# Designing a minibinder for a bacterial MltA-interacting MipA family protein

Target sequence: MKAMKYLLSGLIFLTVFFLCEARAEEQIDDITTGEFHFTLALGYGGIENPRAKSDDITTYALPSWSYYDDRFYVENFTLGYSLYESDSLLVDLQTRLNEDGFFFELDGWNKVFLSDILGFKPNKQPIFGPAIPEVPIERNISYLGGLSTTWLTPYSDFTLGYFHDISGVHQGNEIHLKAKKSMAFSWGALGFEVGAIRKSSQLISYYYHFTEEELGRSRVQQPQSAAINYHTSGVVNVPLWQDINFIAIITYTWLGDEITKNRMIEKDGYLSGFIGVSYAF

Starting binder: AKERYERMKKRSGGGDPLFLRLSRNDNSFFSSIFFVDLLNSDDPEIREAALAFLSFMIRLARRRR

Here is the predicted structure of the unmutated complex.
Amino acid sequence: MKAMKYLLSGLIFLTVFFLCEARAEEQIDDITTGEFHFTLALGYGGIENPRAKSDDITTYALPSWSYYDDRFYVENFTLGYSLYESDSLLVDLQTRLNEDGFFFELDGWNKVFLSDILGFKPNKQPIFGPAIPEVPIERNISYLGGLSTTWLTPYSDFTLGYFHDISGVHQGNEIHLKAKKSMAFSWGALGFEVGAIRKSSQLISYYYHFTEEELGRSRVQQPQSAAINYHTSGVVNVPLWQDINFIAIITYTWLGDEITKNRMIEKDGYLSGFIGVSYAF
Amino acid sequence: AKERYERMKKRSGGGDPLFLRLSRNDNSFFSSIFFVDLLNSDDPEIREAALAFLSFMIRLARRRR
């Protein structure tokens, strides 16, 4: 909770700071107004939690925002700066939330009602919390920063990225290699992605290795090294009405052996996705 | 970054901002869920900050309409 407060405060401040700086520099209402987007999707989805004895993360909503200036951009909690742009090559400085921490910080919707998102006050009466695990396991969400290069070809977009922990949580890194393709049809659009993400040993150790307190006196734990995850994703969009679309996304992630060998992980991969209807404000 | 946005729209086959985000930025799905979790935080300071940010974004977006 304390780490989430700092991360939230920092991310919101940086997002607002960049938006305010861009508006001050431009002083052109149409450009600022025309480049900011907010959408809200309502439906059902989430992230399967690969950890043993842990709840899946569920949601009924996907709020999404973006802002594009000459070189600066914001995409949800990603801040970006375009170092080079052409018809065939993009080179960016980027930040991004690290996804591994979500398995430890997000409780899912089993405690949360849709009315709470729409502004109703939550009922704080404890019914009975989830069973207390034998060893409480807490990990902070980390924030990464780095470089992303995308080759735009007629067949597919290829991205190579390097990201290092800039939040001071684990001091690890990730290397991303991804291929993406989207296709338009008369009824809507499809998008596909496949990718591989190499996670450094420091990152893997921080999230998936038990601490001495968690492990206890008599337990032994194997050394950690780097892991490679693979994923495949599909997304569909179907226009229903002006600014209203059907949206669905599904992603499956194969976890690397260095992650799955840890006792806290019970699954070799996990599913994530969302299906619903979006409104573009 | 305007050129980036226009290229991504052209290559995505549609103009829907959410589709563009989900098809071109795999971190968007997770970060949207993270924001929902902040809106539902047990810590009222976090929840109130997240609600204020949501309200700000909606007002900013509606100025275009």
């Amino acid at each position: 909770m304390k780490a989430m407060k700092y991360l939230l405060s920092g991310l919101i401040f940086l997002t607002v700071f960049f938006l305010c700086e861009a508006r001050a520099e431009e002083q052109i209402d149409d450009i600022t107004t025309g480049e900011f987007h907010f959408t809200l999707a309502l439906g059902y989805g989430g992230i399967e939690n690969p950890r043993a004895k842990s709840d899946d993360i569920t949601t009924y909503a996907l709020p999404s925002w973006s802002y594009y200036d000459d070189r600066f951009y914001v995409e949800n909690f990603t801040l970006g700066y375009s170092l080079y742009e052409s018809d065939s090559l993009l080179v960016d400085l980027q930040t991004r939330l690290n996804e591994d921490g979500f398995f430890f910080e997000l409780d899912g919707w089993n405690k949360v009602f849709l009315s709470d998102i729409l502004g109703f006050k939550p009922n704080k009466q404890p019914i009975f919390g989830p069973a207390i695990p034998e060893v409480p396991i807490e990990r902070n969400i980390s924030y990464l920063g780095g470089l992303s290069t995308t080759w735009l070809t007629p067949y597919s977009d290829f991205t190579l990225g390097y990201f290092h922990d800039i939040s001071g949580v684990h001091q690890g890194n990730e290397i991303h290699l991804k291929a993406k393709k989207s296709m338009a049809f008369s009824w809507g659009a499809l998008g596909f992605e496949v990718g591989a993400i190499r996670k450094s040993s420091q990152l893997i150790s921080y999230y998936y290795h038990f601490t001495e307190e968690e492990l206890g006196r008599s337990r032994v734990q194997q050394p950690q090294s780097a892991a490679i995850n693979y994923h495949t994703s599909g997304v569909v969009n179907v226009p229903l009405w002006q600014d209203i679309n059907f949206i669905a996304i599904i992603t499956y992630t194969w976890l690397g052996d260095e992650i799955t060998k840890n006792r806290m992980i019970e699954k070799d991969g996990y599913l994530s996705g969302f299906i619903g209807v979006s409104y573009a404000f | 970054a305007k050129e980036r946005y226009e290229r991504m729209k052209k290559r995505s086959g549609g103009g829907d901002p959410l589709f563009l985000r989900l098809s071109r930025n795999d971190n968007s799905f997770f970060s949207s869920i993270f924001f929902v979790d902040l809106l539902n935080s047990d810590d009222p300071e976090i929840r109130e900050a997240a609600l204020a940010f949501l309200s700000f974004m909606i007002r900013l977006a509606r100025r275009r309409r």

All structures and binding effects here are computed, so however reasonable they look, they remain unmeasured predictions.

## Step 1

What do the binder swaps Ser23Trp and Phe56Trp do? Ser23 grazes the target around Lys180 and Ser182, and Phe56 rests on target Leu19.

Prediction: The modelled interface holds about level, and the starting design remains the current lead. Trp23 lies against target Lys180, Lys181, Ser182 and Gly191, while Trp56 adds target Cys20. Both rings fit without a net benefit.

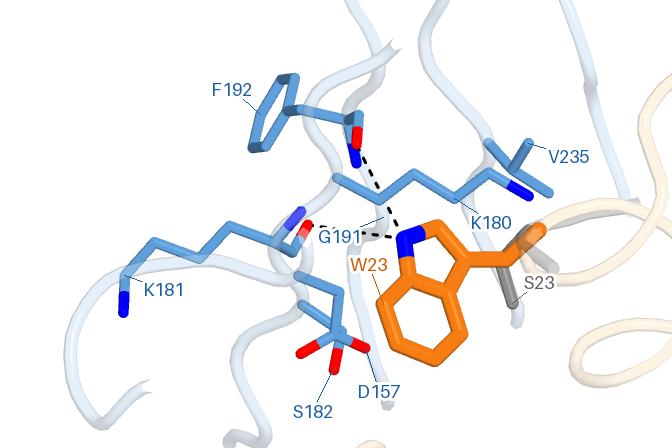
Ser23Trp near target Lys180, Ser182 and Gly191, with the old side chain gray, the new one orange and target residues blue. Throughout, dashed lines are the polar contacts of just the one model drawn; the text counts only contacts that most of the models share.

## Step 2

Glu45 forms a salt bridge with target Lys5, and Leu60 meets target Phe36. What follows from Glu45Pro and Leu60Pro?

Prediction: The modelled interface deteriorates. Neither proline keeps a steady target contact, and both may strain the binder's fourth helix, since proline cannot donate a backbone hydrogen bond.

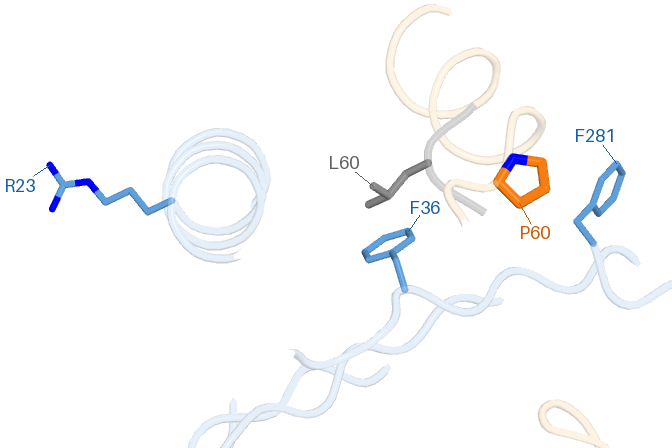
Leu60Pro with target Arg23, Phe36 and Phe281.

## Step 3

Arg21 lies against target Ser66 and Glu75. Arg65 pairs with target Asp243 and touches Ala280 and Phe281. How do Arg21Asp and Arg65Tyr fare?

Prediction: The modelled interface deteriorates sharply. The binder shifts, Asp21 pairs with target Lys180, and Tyr65 finds no lasting partner. Losing either arginine's anchorage could be responsible.

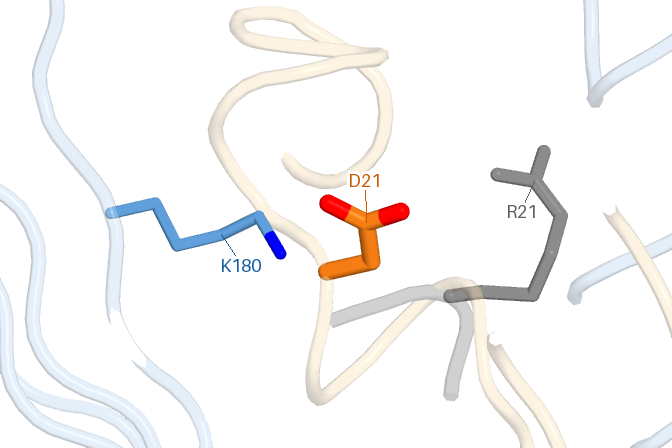
Arg21Asp near target Lys180, with the old binder overlaid on the new pose.

## Step 4

What about Asn27His with Phe35Leu? Asn27 touches target Arg96 and bonds to Leu97's backbone, while Phe35 covers target Pro63, Trp65 and Phe77.

Prediction: This pair makes the modelled interface deteriorate. His27 hydrogen-bonds to target Arg96 and Glu99 but releases Leu97. Leu35 loses target Phe77, suggesting that this patch may need the broader aromatic ring.

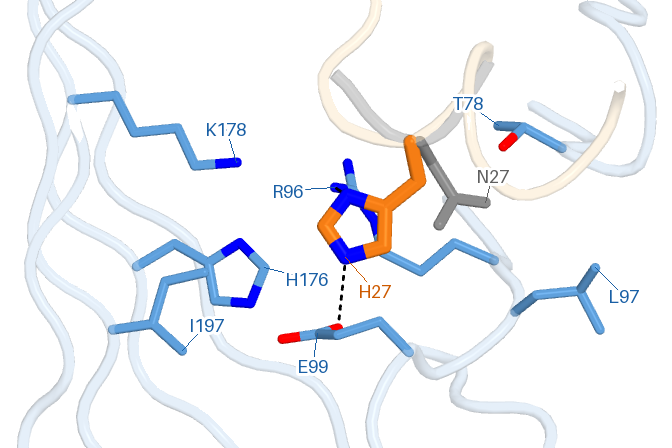
Asn27His beside target Arg96, Leu97 and Glu99.

## Step 5

Glu3 sits near the like charge of target Glu85, and Arg21 contacts target Ser66 and Glu75. What comes of Glu3Asp and Arg21Gly?

Prediction: A large deterioration of the modelled interface follows. Asp3 has no steady contact, and Gly21 makes only a backbone hydrogen bond to target Lys180. Glycine removes side-chain packing and may loosen the second helix.

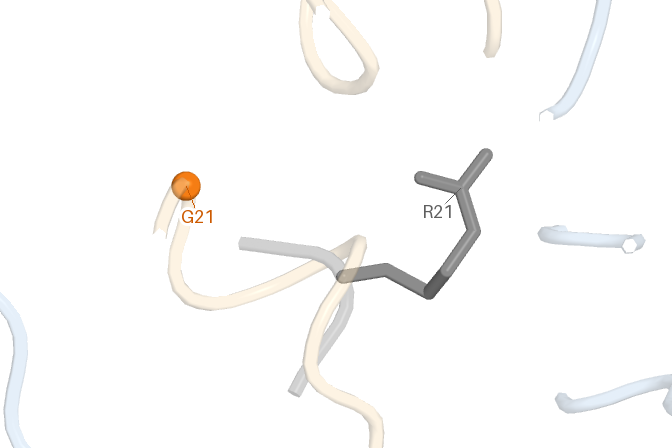
Arg21Gly, with the old binder overlaid on the new pose and no target residue near enough to draw.

## Step 6

Leu39 has no regular target partner, while Ala61 nestles against target Phe36 and Phe281. How does the binder take Leu39Gln and Ala61Val?

Prediction: The modelled interface deteriorates badly. Gln39 remains unengaged and Val61 touches the same rings, so the contacts do not explain the loss. Valine's branching may suit this helical site poorly, or glutamine may disturb the binder's fold.

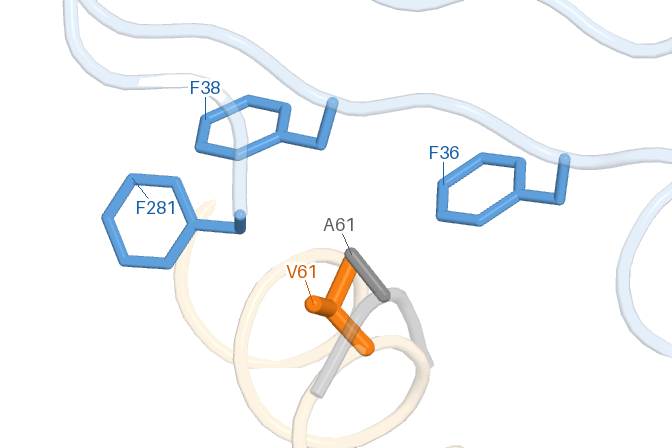
Ala61Val with target Phe36, Phe38 and Phe281.

## Step 7

What happens with Tyr5Phe and Leu18Trp? Tyr5 touches target His37 and Tyr68, hydrogen-bonding to the former. Leu18 meets target Thr39 and Ile247.

Prediction: Little changes in the modelled interface's standing, and neither swap is kept. Phe5 retains its packing without the hydrogen bond, while Trp18 also reaches target Ala41, Ser64 and Ser278. Gains and losses may cancel.

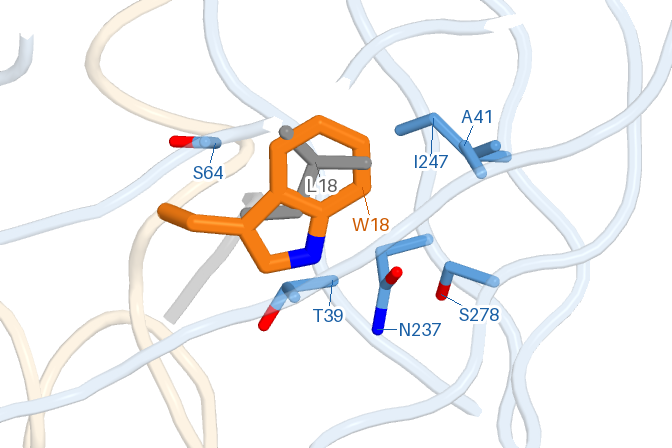
Leu18Trp among target Thr39, Ala41, Ser64, Ile247 and Ser278.

## Step 8

Leu39 makes no steady target contact, and Arg62 only brushes target Phe281. What do Leu39Ala and Arg62Gln bring?

Prediction: The modelled interface is about as good as before, so the current lead stands. Ala39 stays unengaged and Gln62 settles on target Phe281. Neither original side chain seems essential.

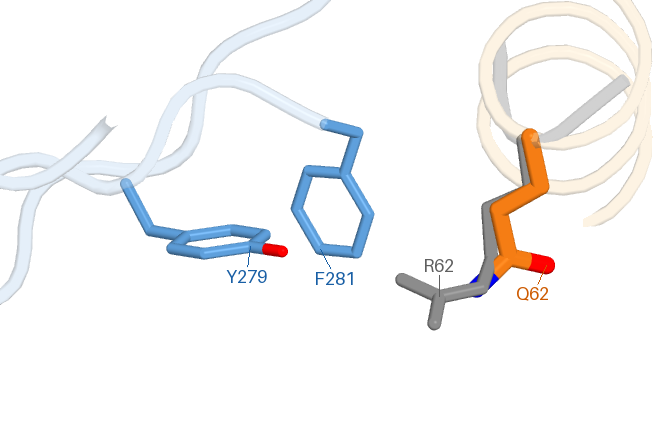
Arg62Gln near target Tyr279 and Phe281.

## Step 9

Leu18 rests on target Thr39 and Ile247. Asp26 forms salt bridges with target Arg96 and Lys178, close to Glu193. Where do Leu18Ser and Asp26His lead?

Prediction: Here the modelled interface deteriorates. Ser18 loses hold of the target, and His26 trades the salt bridges for contact with target Glu99 and Thr251. Lost hydrophobic bulk and lost charge pairing are both plausible causes.

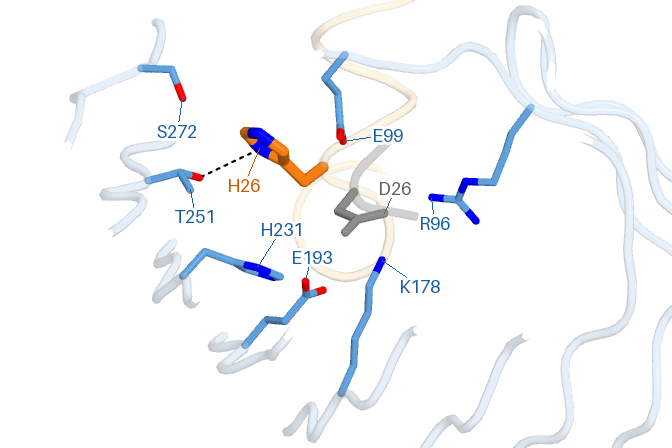
Asp26His among target Arg96, Glu99, Lys178 and Thr251.

## Step 10

What is the effect of Asn40Gln and Arg63Glu? Asn40 lacks a steady partner, and Arg63 lies near the positive charge of target Arg23.

Prediction: The modelled interface stays roughly even, and the swaps are set aside. Gln40 skims target Lys111, Val112 and Phe113. Glu63 turns repulsion into a salt bridge, perhaps too peripheral to matter.

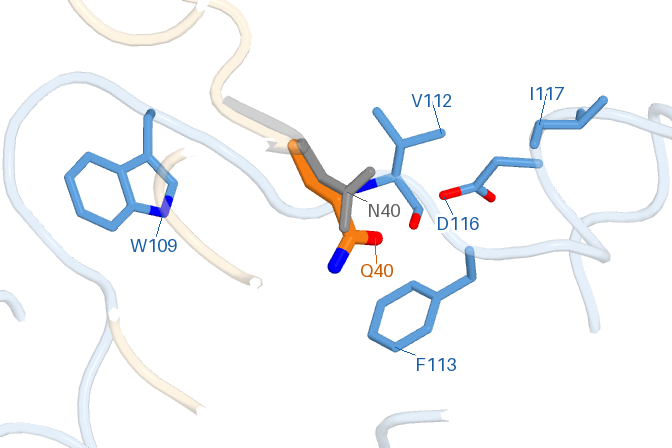
Asn40Gln near target Trp109, Val112 and Phe113.

## Step 11

Ala1 makes backbone hydrogen bonds with target Asp69 and Asp70 and touches Arg71 and Tyr73. Phe56 rests on target Leu19. How do Ala1Gly and Phe56Trp fare?

Prediction: The modelled interface improves, and both swaps enter the current lead. Gly1's backbone bonds to target Asp70, Arg71, Ser82 and Glu85, while Trp56 stays on Leu19. Glycine's flexibility may help the terminus settle, although neither swap is tested alone.

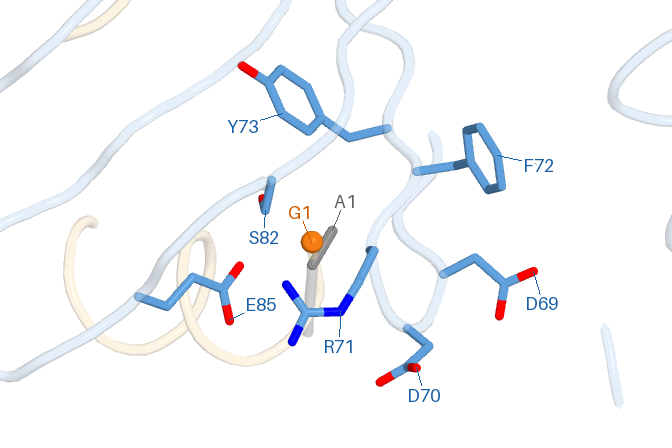
Ala1Gly with target Asp70, Arg71, Ser82 and Glu85.

## Step 12

In the current lead, Arg21 hydrogen-bonds to target Thr39, Ser64 and Ser66, and Ser28's backbone bonds to target Asn76. What do Arg21Glu and Ser28Arg do?

Prediction: The modelled interface deteriorates steeply. Glu21 keeps its bonds to both target serines, and Arg28 reaches target Ser64, Trp65, Glu75 and Asn76. An acid near target Glu75 may be unwelcome, or Arg28 may crowd the site.

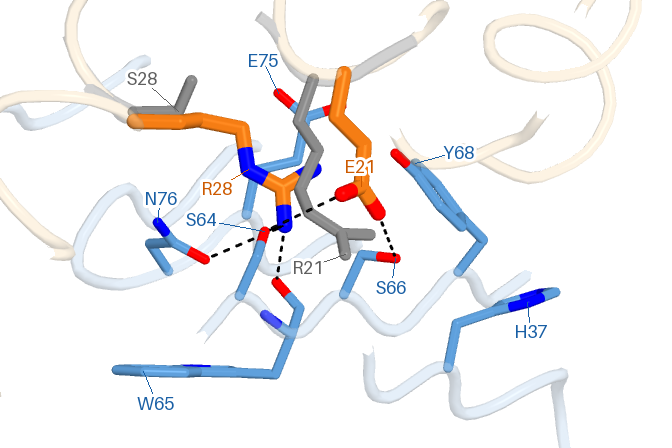
Arg21Glu and Ser28Arg near target Ser64, Ser66, Glu75 and Asn76.

## Step 13

What follows from Asp26Tyr and Leu60Trp? Asp26 pairs with target Arg96 and Lys178, while Leu60 touches target Thr32 and Phe36.

Prediction: The result is a deterioration of the modelled interface. Trp60 spreads across target Leu19, Arg23, Phe36 and Tyr67, but Tyr26 meets only target Thr251. As in step 9, the missing salt bridges are a likely cost.

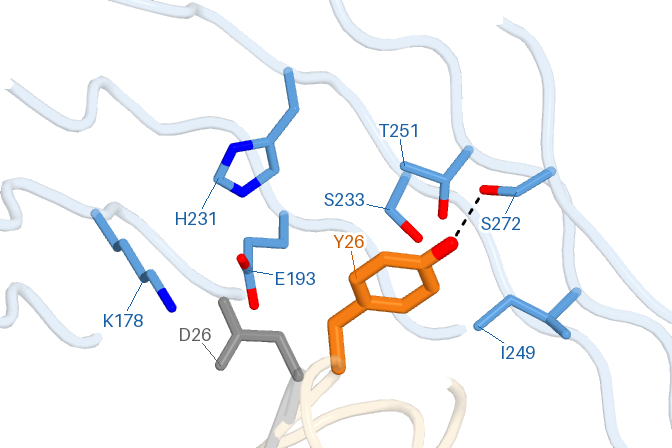
Asp26Tyr near target Lys178, Glu193 and Thr251.

## Step 14

Asp16 touches target Asn237 and hydrogen-bonds to Asn245, and Val36 sits on target Pro63. How do Asp16Asn and Val36Ala compare?

Prediction: The modelled interface comes out much the same, leaving the current lead in place. Asn16 retains only target Asn237. Ala36 keeps target Pro63 and gains a backbone bond to Trp109, possibly offsetting the lost bond.

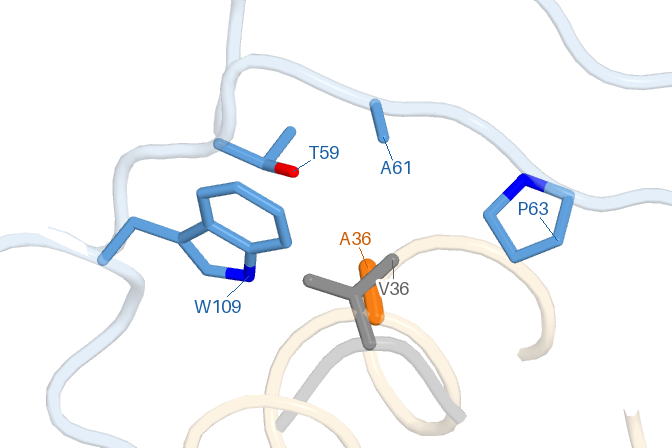
Val36Ala with target Pro63 and Trp109.

## Step 15

What about Phe30Arg and Leu60Ala? Phe30 lies against target Ile47, Glu99 and Phe102, and Leu60 against target Thr32 and Phe36.

Prediction: With these swaps the modelled interface deteriorates. Arg30 pairs with target Glu99 and bonds to Tyr270 but leaves Ile47, while Ala60 keeps only target Phe36. The polar gains apparently fail to repay the lost packing.

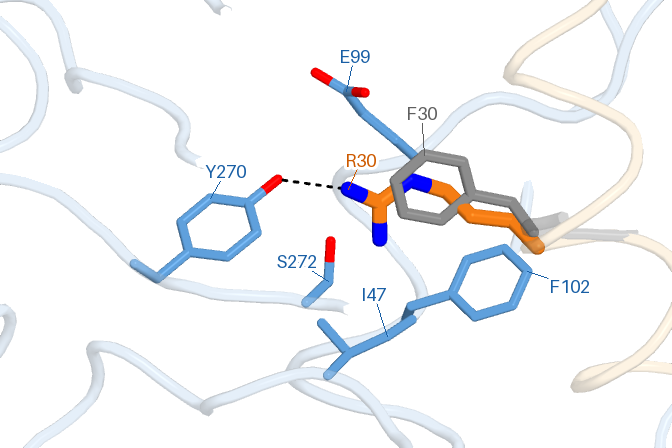
Phe30Arg among target Ile47, Glu99, Phe102 and Tyr270.

## Step 16

Arg21 bonds to target Thr39, Ser64 and Ser66, while Ala49 grazes target Leu8 and Ile12. What comes of Arg21Leu and Ala49Gly?

Prediction: The modelled interface improves, and the current lead takes both swaps. Leu21 rests against target Glu75, and Gly49 has no steady contact. Arginine's hydrogen bonds appear dispensable. Leucine may supply helix-friendly bulk without negative charge, though its contribution is not isolated.

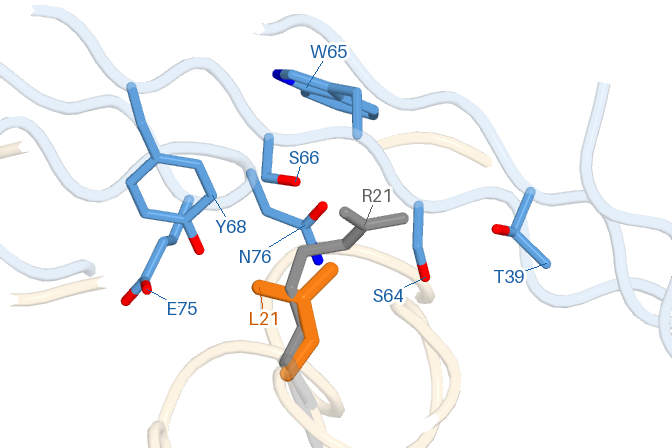
Arg21Leu near target Ser64, Ser66 and Glu75.

## Step 17

Leu22 sits among target Leu62, Val235, Ile247 and Ile249, and Arg65 holds target Asp243, Ala280 and Phe281. What do Leu22Glu and Arg65Pro do?

Prediction: The modelled interface deteriorates severely as the binder shifts. Glu22 leaves the hydrophobic patch, bonding to target Ser182 near the like charge of Asp157, and Pro65 loses contact. A charge probably suits that patch poorly, and the terminal anchor is gone too.

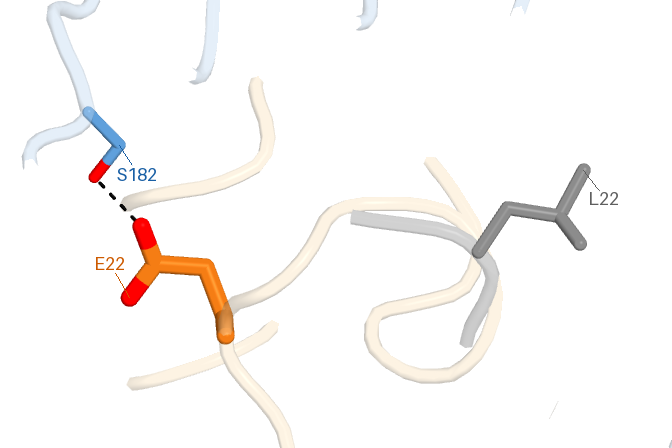
Leu22Glu near target Ser182, with the old binder overlaid on the new pose.

## What this target wants from a binder

The best design carries Ala1Gly, Arg21Leu, Ala49Gly and Phe56Trp. Its interface is confidently predicted and far better than the starting model's.

Final binder: GKERYERMKKRSGGGDPLFLLLSRNDNSFFSSIFFVDLLNSDDPEIREGALAFLSWMIRLARRRR

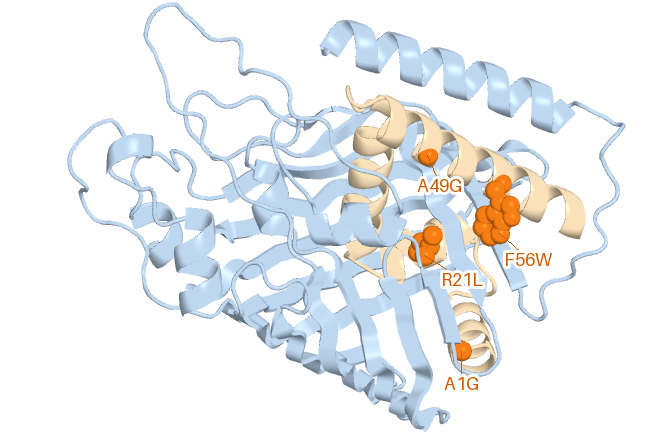
The whole final complex, with the target pale blue, the binder pale orange and changed side chains as orange spheres.

Because the swaps come in pairs, preferences at single positions are inferences. The predictions favor hydrophobic binder residues against the target's strands: Leu18 and Leu22 around target Ile247, Phe30 at target Ile47 and Phe102, and Phe35 at target Pro63, Trp65 and Phe77. In the fourth helix, they favor keeping Leu60 and the small Ala61 against target Phe36. Binder Phe19, Phe29 and Phe34 also pack extensively but are never varied.

The favored polar anchors are an acid at binder position 26 for target Arg96 and Lys178, arginine at 65 for target Asp243, and a flexible Gly1 beside target Asp70 and Arg71. Binder position 21 does best with leucine and also accommodates arginine.

The models argue against acids or glycine at 21, small polar or charged replacements at 18, 22 and 30, and prolines in the fourth helix. An added contact or salt bridge does not by itself improve predicted binding.